Designing a minibinder for a phage head-tail adapter protein

The target is the phage head-tail adapter protein from Loktanella sp. 3ANDIMAR09, or possibly one domain of it.

Target sequence: MLSEEIAFYPLTGNTPDAARQKTTLRAVVRIGTGDNSSVTGGTSRGWGTRLSAGKGQAHVRRSGQVIPDFRKHDKVRLVDRVGQPFFEILTVHDGPSERIVLELGAT

Starting binder: DNIEEKIRALLPYLLEDFKEAGKTLEEALEAFWRFLQTNYPELSRERREEIHRANEPVIRRAMSQ

The two are predicted to dock like this:
């Protein structure tokens, strides 16, 4: 899987978080992980529909970049994708592994 | 549920990004329209027009420096 640039937008409540900086970083991002095979053409419904439901993950490698303080409700933007869509961080999995996993939902 | 609140929370970051990209006012207004289309496709066109119009003064001020 190829990594891509994402933009990270820290929020507190419904405002930009003055204590944390907007930044960019590299992540491997997968969007549209639904299992509904009834979608048009014998595959899952168009991934755009699953994207609106907000199912995705970003895998962030700790080494080689500065890791911001990710929190639930922060936003990420997939800056290299068509439309540069925004997603909300639903869960941060920051365990012992080399990678941090961000569960992404609809913004 | 609070689409307007979510947009308001992000608008300062969007405006920063428009400035950093060197967008003209016209380009920023168009980029905001596309942002609404991409991220809130459930909005009717009428509602999207209302939101775009409501935020135009803030965008105009920000892009004029």

All structures and binding outcomes here are computed predictions, and none has been measured.

1. The baseline, meaning the best design so far, begins as the starting binder. Its K6, in helix 1, rests against target T107. Does K6E impair binding? Result: Yes, predicted binding is severely impaired. The variant finds no reliable placement on the target. The mutation reverses a charge, but the old contact alone does not explain so large a drop.

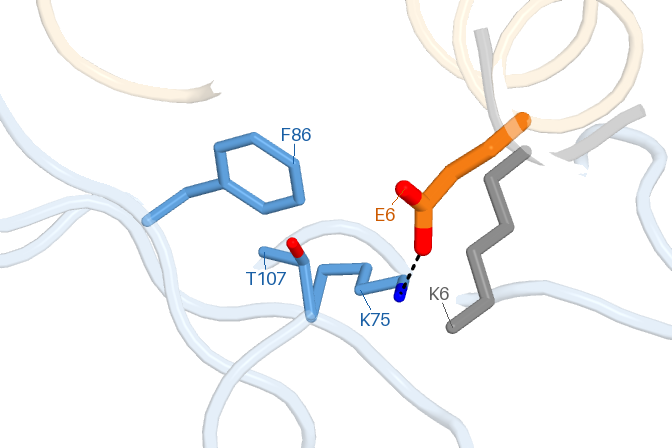
K6E near target K75, F86 and T107, with the old side chain gray, the new one orange and target residues blue. Only one of the repeated predictions is pictured each time, with dashes for its possible hydrogen bonds; only those that persist from model to model count as bonds in the text.

2. In binder helix 1, A9 touches target N14, and L10 touches target K75 and F86. T38, in helix 2, meets target G83 and P85. Is the A9T, L10T, T38N variant a downgrade from the baseline? Result: Yes, a large predicted downgrade, with no dependable bound structure. Short, polar threonine may cover the F86 ring less well than leucine, though no mutation is tested alone.

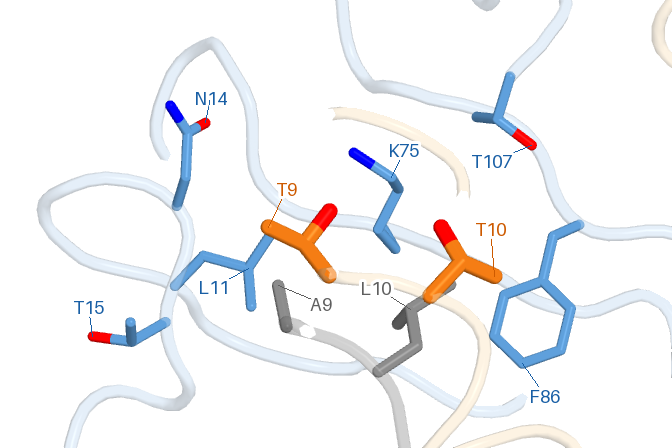
A9T and L10T with target N14, K75 and F86.

3. Binder L14 (helix 1) and F35 (helix 2) both lean on target F86. Binder D17 hydrogen-bonds to target Y9 and forms salt bridges with target K22 and R77. True or false: L14F, D17W and F35Y would boost affinity. Result: False; predicted affinity falls sharply, and the binding mode becomes uncertain. Tryptophan cannot replace those salt bridges, and the added bulk may crowd the site.

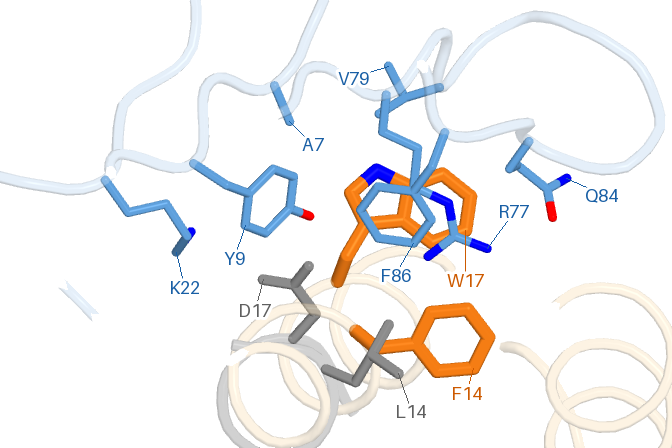
D17W and L14F with target Y9, K22, R77 and F86.

4. Binder N2, at the start of helix 1, has no lasting contact with the target. Does N2A impair binding? Result: No; predicted binding is left intact, and the baseline stays. Alanine makes no regular contact either, so this side chain seems to matter little.

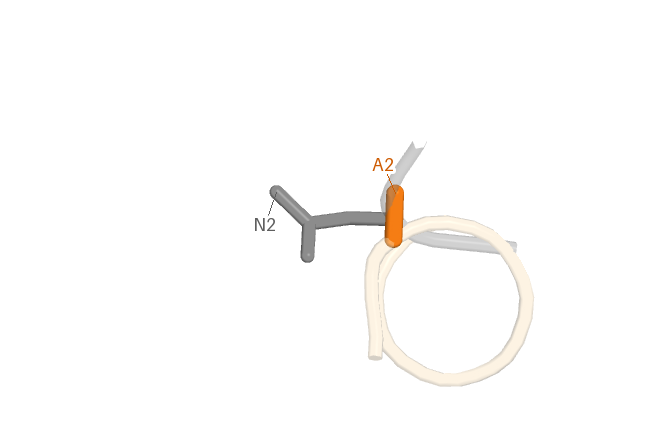
N2A, with no target residue near enough to draw.

5. Binder A9 touches target N14, while binder F35 and T38 cover target F86, G83 and P85. Should A9N, F35T, T38Q count as a downgrade? Result: No, essentially a lateral move in predicted binding, and it is not adopted. Binder N9 hydrogen-bonds to the target N14 backbone and reaches T15. Binder T35 still touches target F86 and hydrogen-bonds to R77, while binder Q38 keeps only target G83. Binder I7 and L10 gain contacts, but the salt bridges from binder E16 to target K22 and binder D17 to target R77 disappear. Gains and losses may cancel.

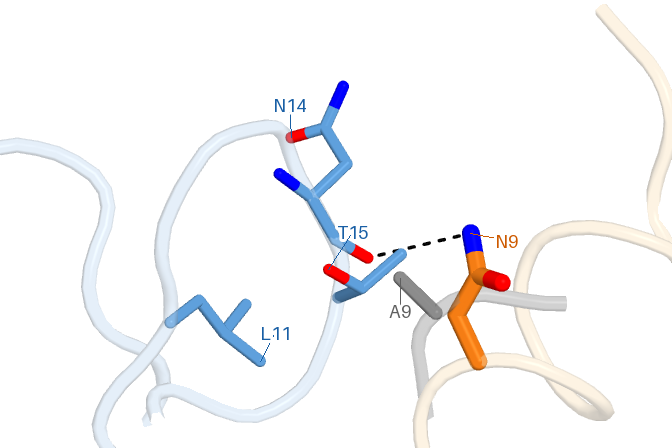
A9N with target L11, N14 and T15.

6. Binder E5 and A9 contact target N14. Binder Y13, in helix 1, nestles among target Y9, P10, L11, P16 and K22 and hydrogen-bonds to the P10 backbone. Binder N39, in helix 2, bonds to the target F86 backbone. True or false: E5S, A9S, Y13E and N39M would raise affinity. Result: False; expected affinity drops steeply, and no convincing complex emerges. Putting a charge in place of the well-surrounded ring could be costly, as could losing asparagine's hydrogen-bonding amide.

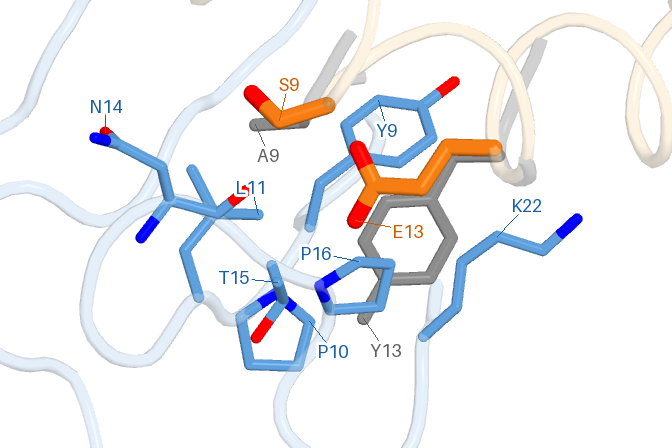
Y13E and A9S laid onto the baseline's pose, with target Y9, P10, N14 and P16.

7. Binder L10 touches target K75 and F86, binder Y13 lies against the target loop around P10, and binder E16 in helix 1 pairs with target K22. Do L10F, Y13L and E16Y impair binding? Result: Yes, heavily, according to the prediction, which cannot place the binder with confidence. Leucine at 13 stays hydrophobic but lacks tyrosine's flat ring and hydroxyl. The other mutations may also contribute.

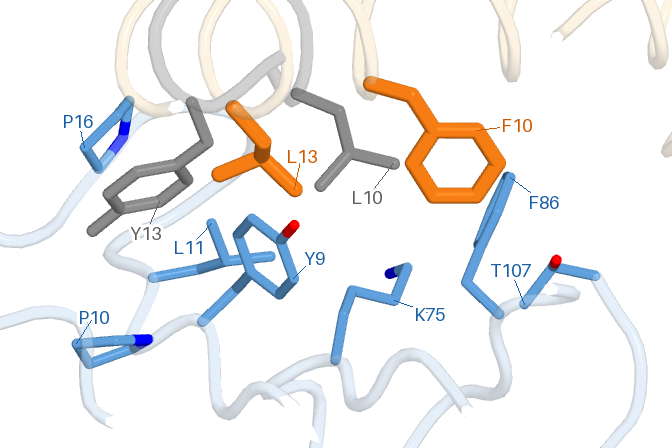
Y13L and L10F with target P10, L11, K75 and F86.

8. Binder Y13 both packs into the target loop and hydrogen-bonds to the backbone of its P10. Is Y13F, which removes only the hydroxyl, a downgrade? Result: Yes, a large computed downgrade, leaving no trustworthy binding mode. Since this mutation stands alone, the ring by itself appears insufficient. The hydroxyl probably anchors the binder through that backbone bond.

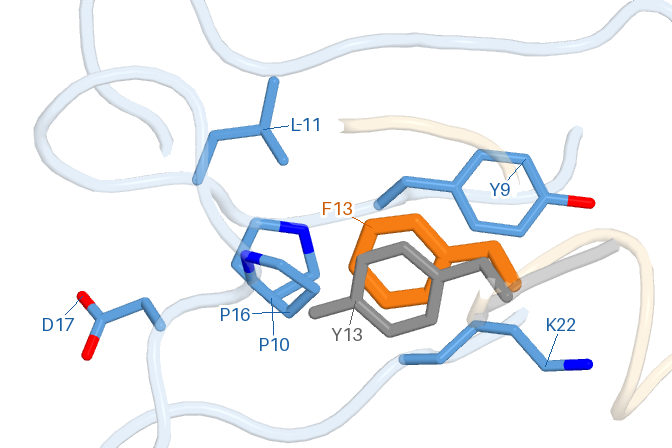
Y13F with target Y9, P10, L11 and P16.

9. Binder A9 touches target N14, L14 touches target F86, and T38 touches target G83 and P85. Binder Y40, in the loop after helix 2, rests on target T107. True or false: A9S, L14Y, T38L and Y40Q would boost affinity. Result: False; modelled affinity goes far down, and the complex is poorly defined. Tyrosine may fit badly beside target F86, but four simultaneous mutations leave the cause open.

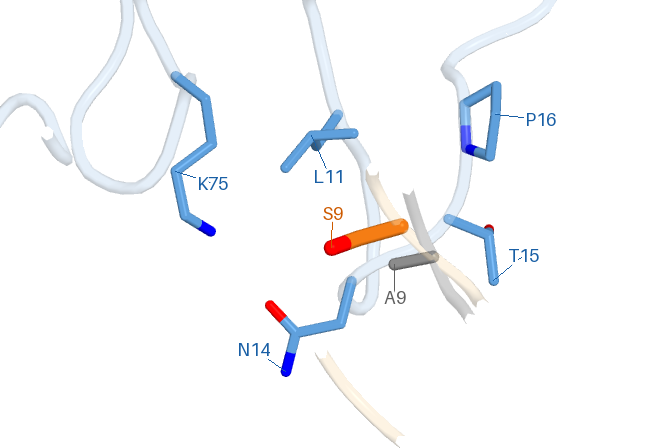
A9S with target N14, T15 and P16.

10. Binder F18, in helix 1, makes no sustained contact with the target. Does F18W impair binding? Result: No, it improves predicted binding and becomes the baseline. Tryptophan also stays off the target, so contacts do not explain the gain. The larger ring might steady the binder's own helices.

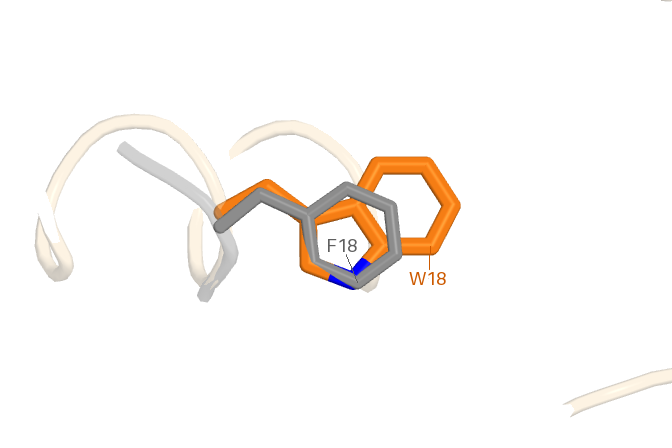
F18W, with no target residue close enough to show.

11. Binder T38 lies on target G83 and P85, while D1 at the binder's tip and E50 in helix 3 are clear of the interface. We would like to know whether D1S, T38V, E50R is a downgrade. Result: No, a predicted upgrade, and all three mutations carry forward. Binder V38 keeps both contacts, and S1 and R50 make no stable ones. Valine replaces threonine's hydroxyl with a methyl, which may suit the nonpolar glycine and proline surface. The binder also becomes less negative, so credit cannot be assigned.

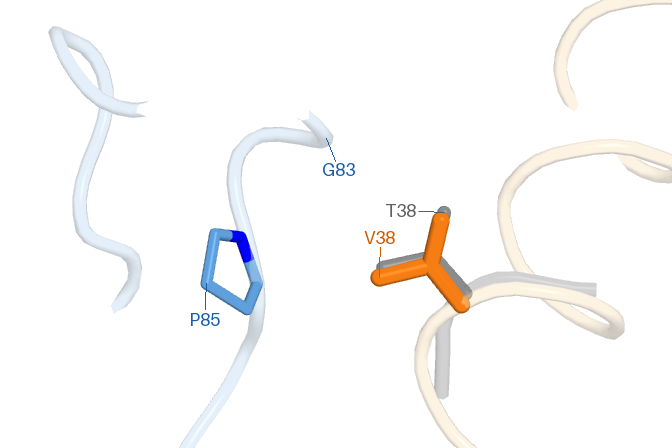
T38V with target G83 and P85.

12. In binder helix 1, E5 touches target N14, K6 touches target T107 and P12 touches target P16. Binder loop residue E42 has no regular partner. True or false: E5Q, K6E, P12L and E42Y would boost affinity. Result: True, predicted affinity goes up, and this is the new baseline. Binder E6 forms a salt bridge with target K75, despite the like charge of target E88 nearby. Binder L12 keeps target P16, while binder Q5 and Y42 only graze target N14 and T107. Binder A9 shifts to target T15 and P16, and binder Y13 adds a hydrogen bond to the target D17 backbone. Binder E20 loses its salt bridge to target K22. K6E alone was damaging in the starting binder, so its effect seems to depend on context. Replacing proline may regularize the helix and help E6 reach its partner.

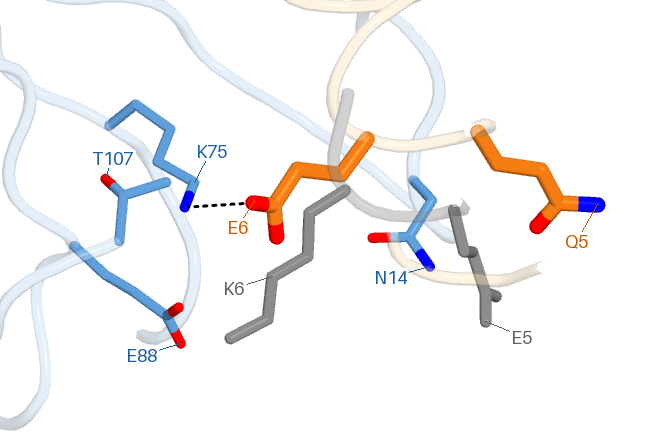
K6E and E5Q with target N14, K75, E88 and T107.

13. Binder D17 engages target Y9, K22 and R77, binder F35 and N39 hold target F86, and binder Y42 brushes target T107. Do D17L, F35Y, N39M and Y42A impair binding? Result: Yes, predicted binding suffers greatly, and no clear complex forms in the model. Leucine and methionine cannot reproduce the salt bridges and hydrogen bonds of binder D17 and N39, a plausible cause.

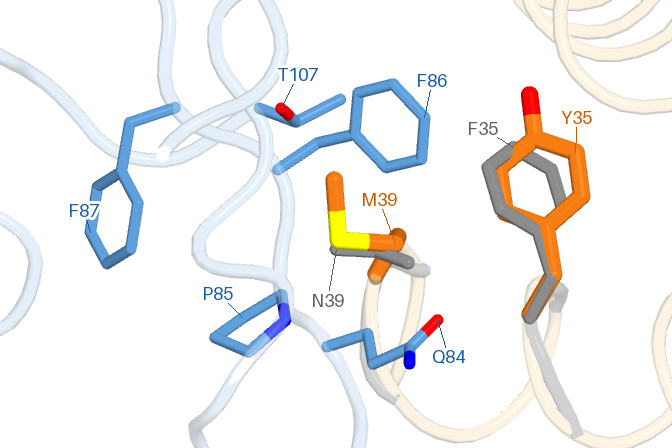
N39M and F35Y laid onto the baseline's pose, with target P85, F86 and T107.

14. Binder N2 now grazes target N14, while E46 and S64 in helix 3 have no persistent target contacts. Is N2A, E46A, S64A a downgrade? Result: No, the prediction is essentially level, and the baseline stands. The alanines leave that contact pattern unchanged, as fits peripheral positions.

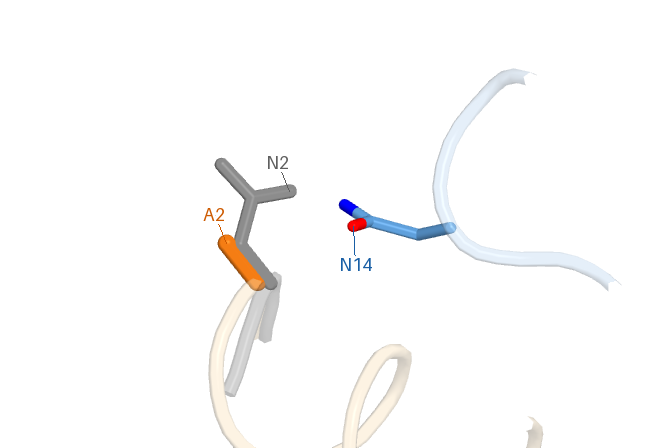
N2A with target N14.

15. Binder L12 touches target P16, L14 touches target R77 and F86, E16 touches target K22, and F35 touches target F86. True or false: L12Y, L14D, E16W and F35I would boost affinity. Result: False; predicted affinity goes down. Binder Y12 keeps target P16, but W16 loses hold of the target. Binder D14 gains a salt bridge with target R77 and a hydrogen bond to target Y9, which binder D17 gives up. Binder I35 moves to target R77. Neither 14 nor 35 now covers target F86, and the new polar contacts may not repay that loss.

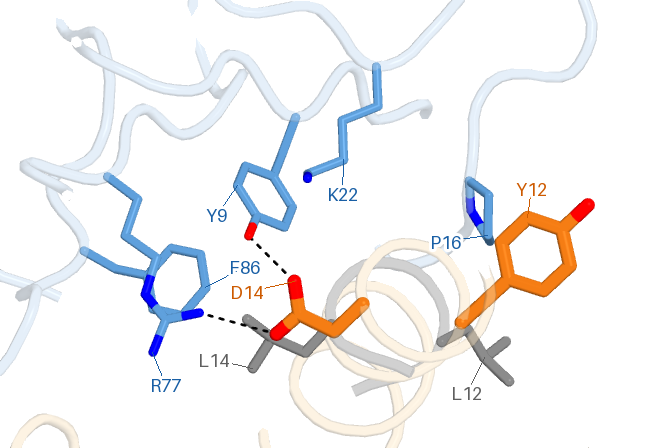
L14D and L12Y with target Y9, P16, R77 and F86.

16. Binder A9 and Y13 sit against the target loop that includes P16, while binder V38 and N39 meet target G83, P85 and F86. Is binding impaired by A9T, Y13S, V38L and N39Y? Result: Yes, predicted binding is badly impaired, with no credible docking position. Serine has a hydroxyl but is probably too short to stand in for tyrosine. The bulkier residues elsewhere may add to the problem.

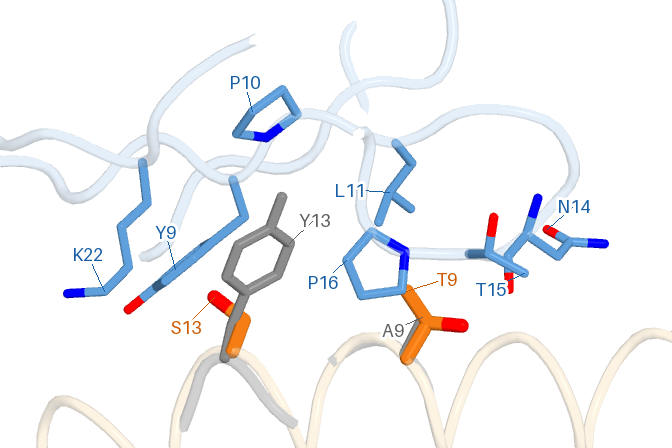
Y13S and A9T laid onto the baseline's pose, with target P10, L11, T15 and P16.

17. Binder N2 grazes target N14, and E6 pairs with target K75. Binder Y13 bonds to the backbones of target P10 and D17, and binder D17 pairs with target K22 and R77. Should N2Q, E6D, Y13N, D17M be considered a downgrade? Result: Yes, a steep predicted downgrade, and the binder's placement is unresolved. Losing both the tyrosine and the charge at 17 likely hurts, and the shorter acid at 6 may struggle to reach target K75.

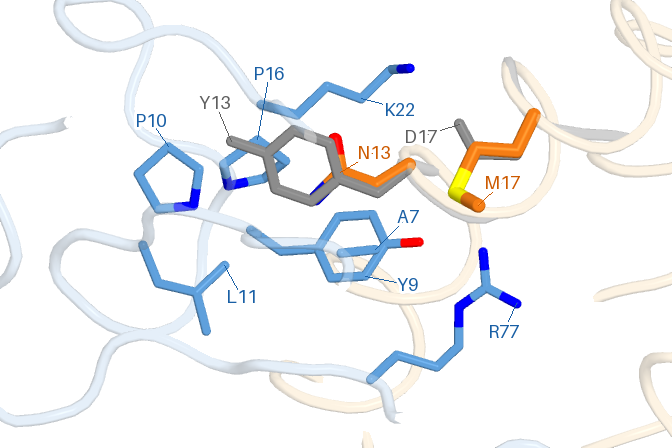
Y13N and D17M laid onto the baseline's pose, with target Y9, P10, K22 and R77.

18. Binder E16, F35 and Y40 lie against target K22, F86 and T107, respectively. True or false: E16L, F35I and Y40F would boost affinity. Result: False; computed affinity falls a long way. Yet each new side chain keeps the same partner. Binder V38 loses target P85, while binder D17 and E20 gain contacts with target K22. These modest shifts do not account for the size of the drop.

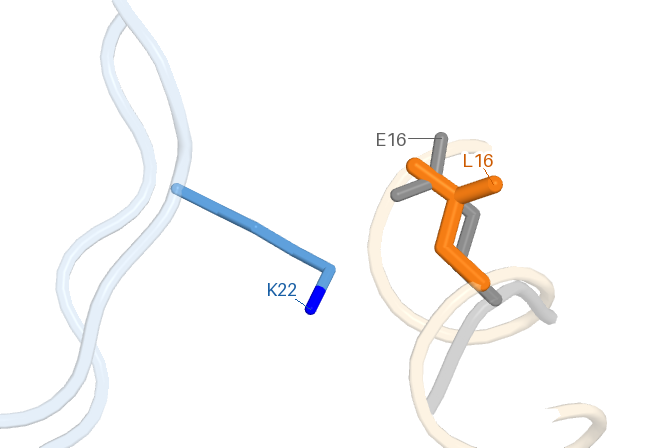
E16L with target K22.

The best design overall is variant 12, which carries D1S, E5Q, K6E, P12L, F18W, T38V, E42Y and E50R. It is predicted to bind far better than the starting binder, with a confidently modelled interface.

Final binder: SNIEQEIRALLLYLLEDWKEAGKTLEEALEAFWRFLQVNYPYLSRERRERIHRANEPVIRRAMSQ

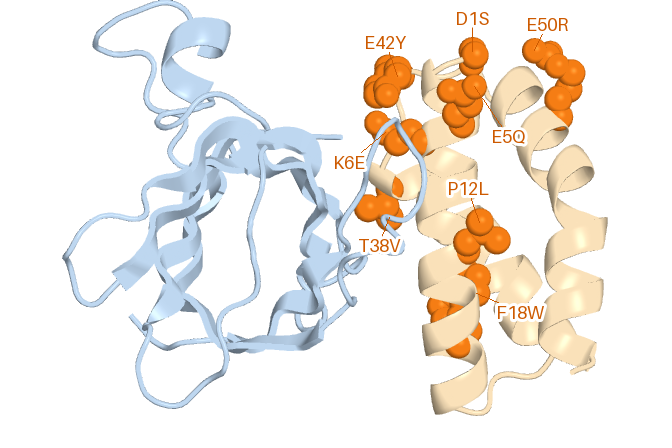
The final complex, with the target pale blue, the binder pale orange and side chains that differ from the start as orange spheres.

The predictions most clearly favor tyrosine at binder position 13, with its ring among target Y9, P10, L11, P16 and K22 and its hydroxyl available to the backbone. Every variant that replaces it fares far worse, even the lone change to phenylalanine. They also favor aspartate at binder 17, facing target Y9, K22 and R77, and asparagine at binder 39, bonding to the target F86 backbone, although replacements there only come in groups.

Around target F86, the preferred design has hydrophobic side chains: binder L10, L14 and F35. Position 35 has some latitude, since threonine appears there in a level variant. Binder V38 offers a compact nonpolar surface to target G83 and P85, and binder A9 and L12 meet target P16. Glutamate at binder 6 pairs with target K75, but is favored only with the accompanying mutations. Tryptophan at binder 18 helps without a steady target contact.

The predictions argue against removing the hydroxyl at binder 13, putting nonpolar residues at 17, or trading the hydrophobic cover of target F86 for charge. Variants that replace binder E16 or Y40 also do worse, though neither change is isolated.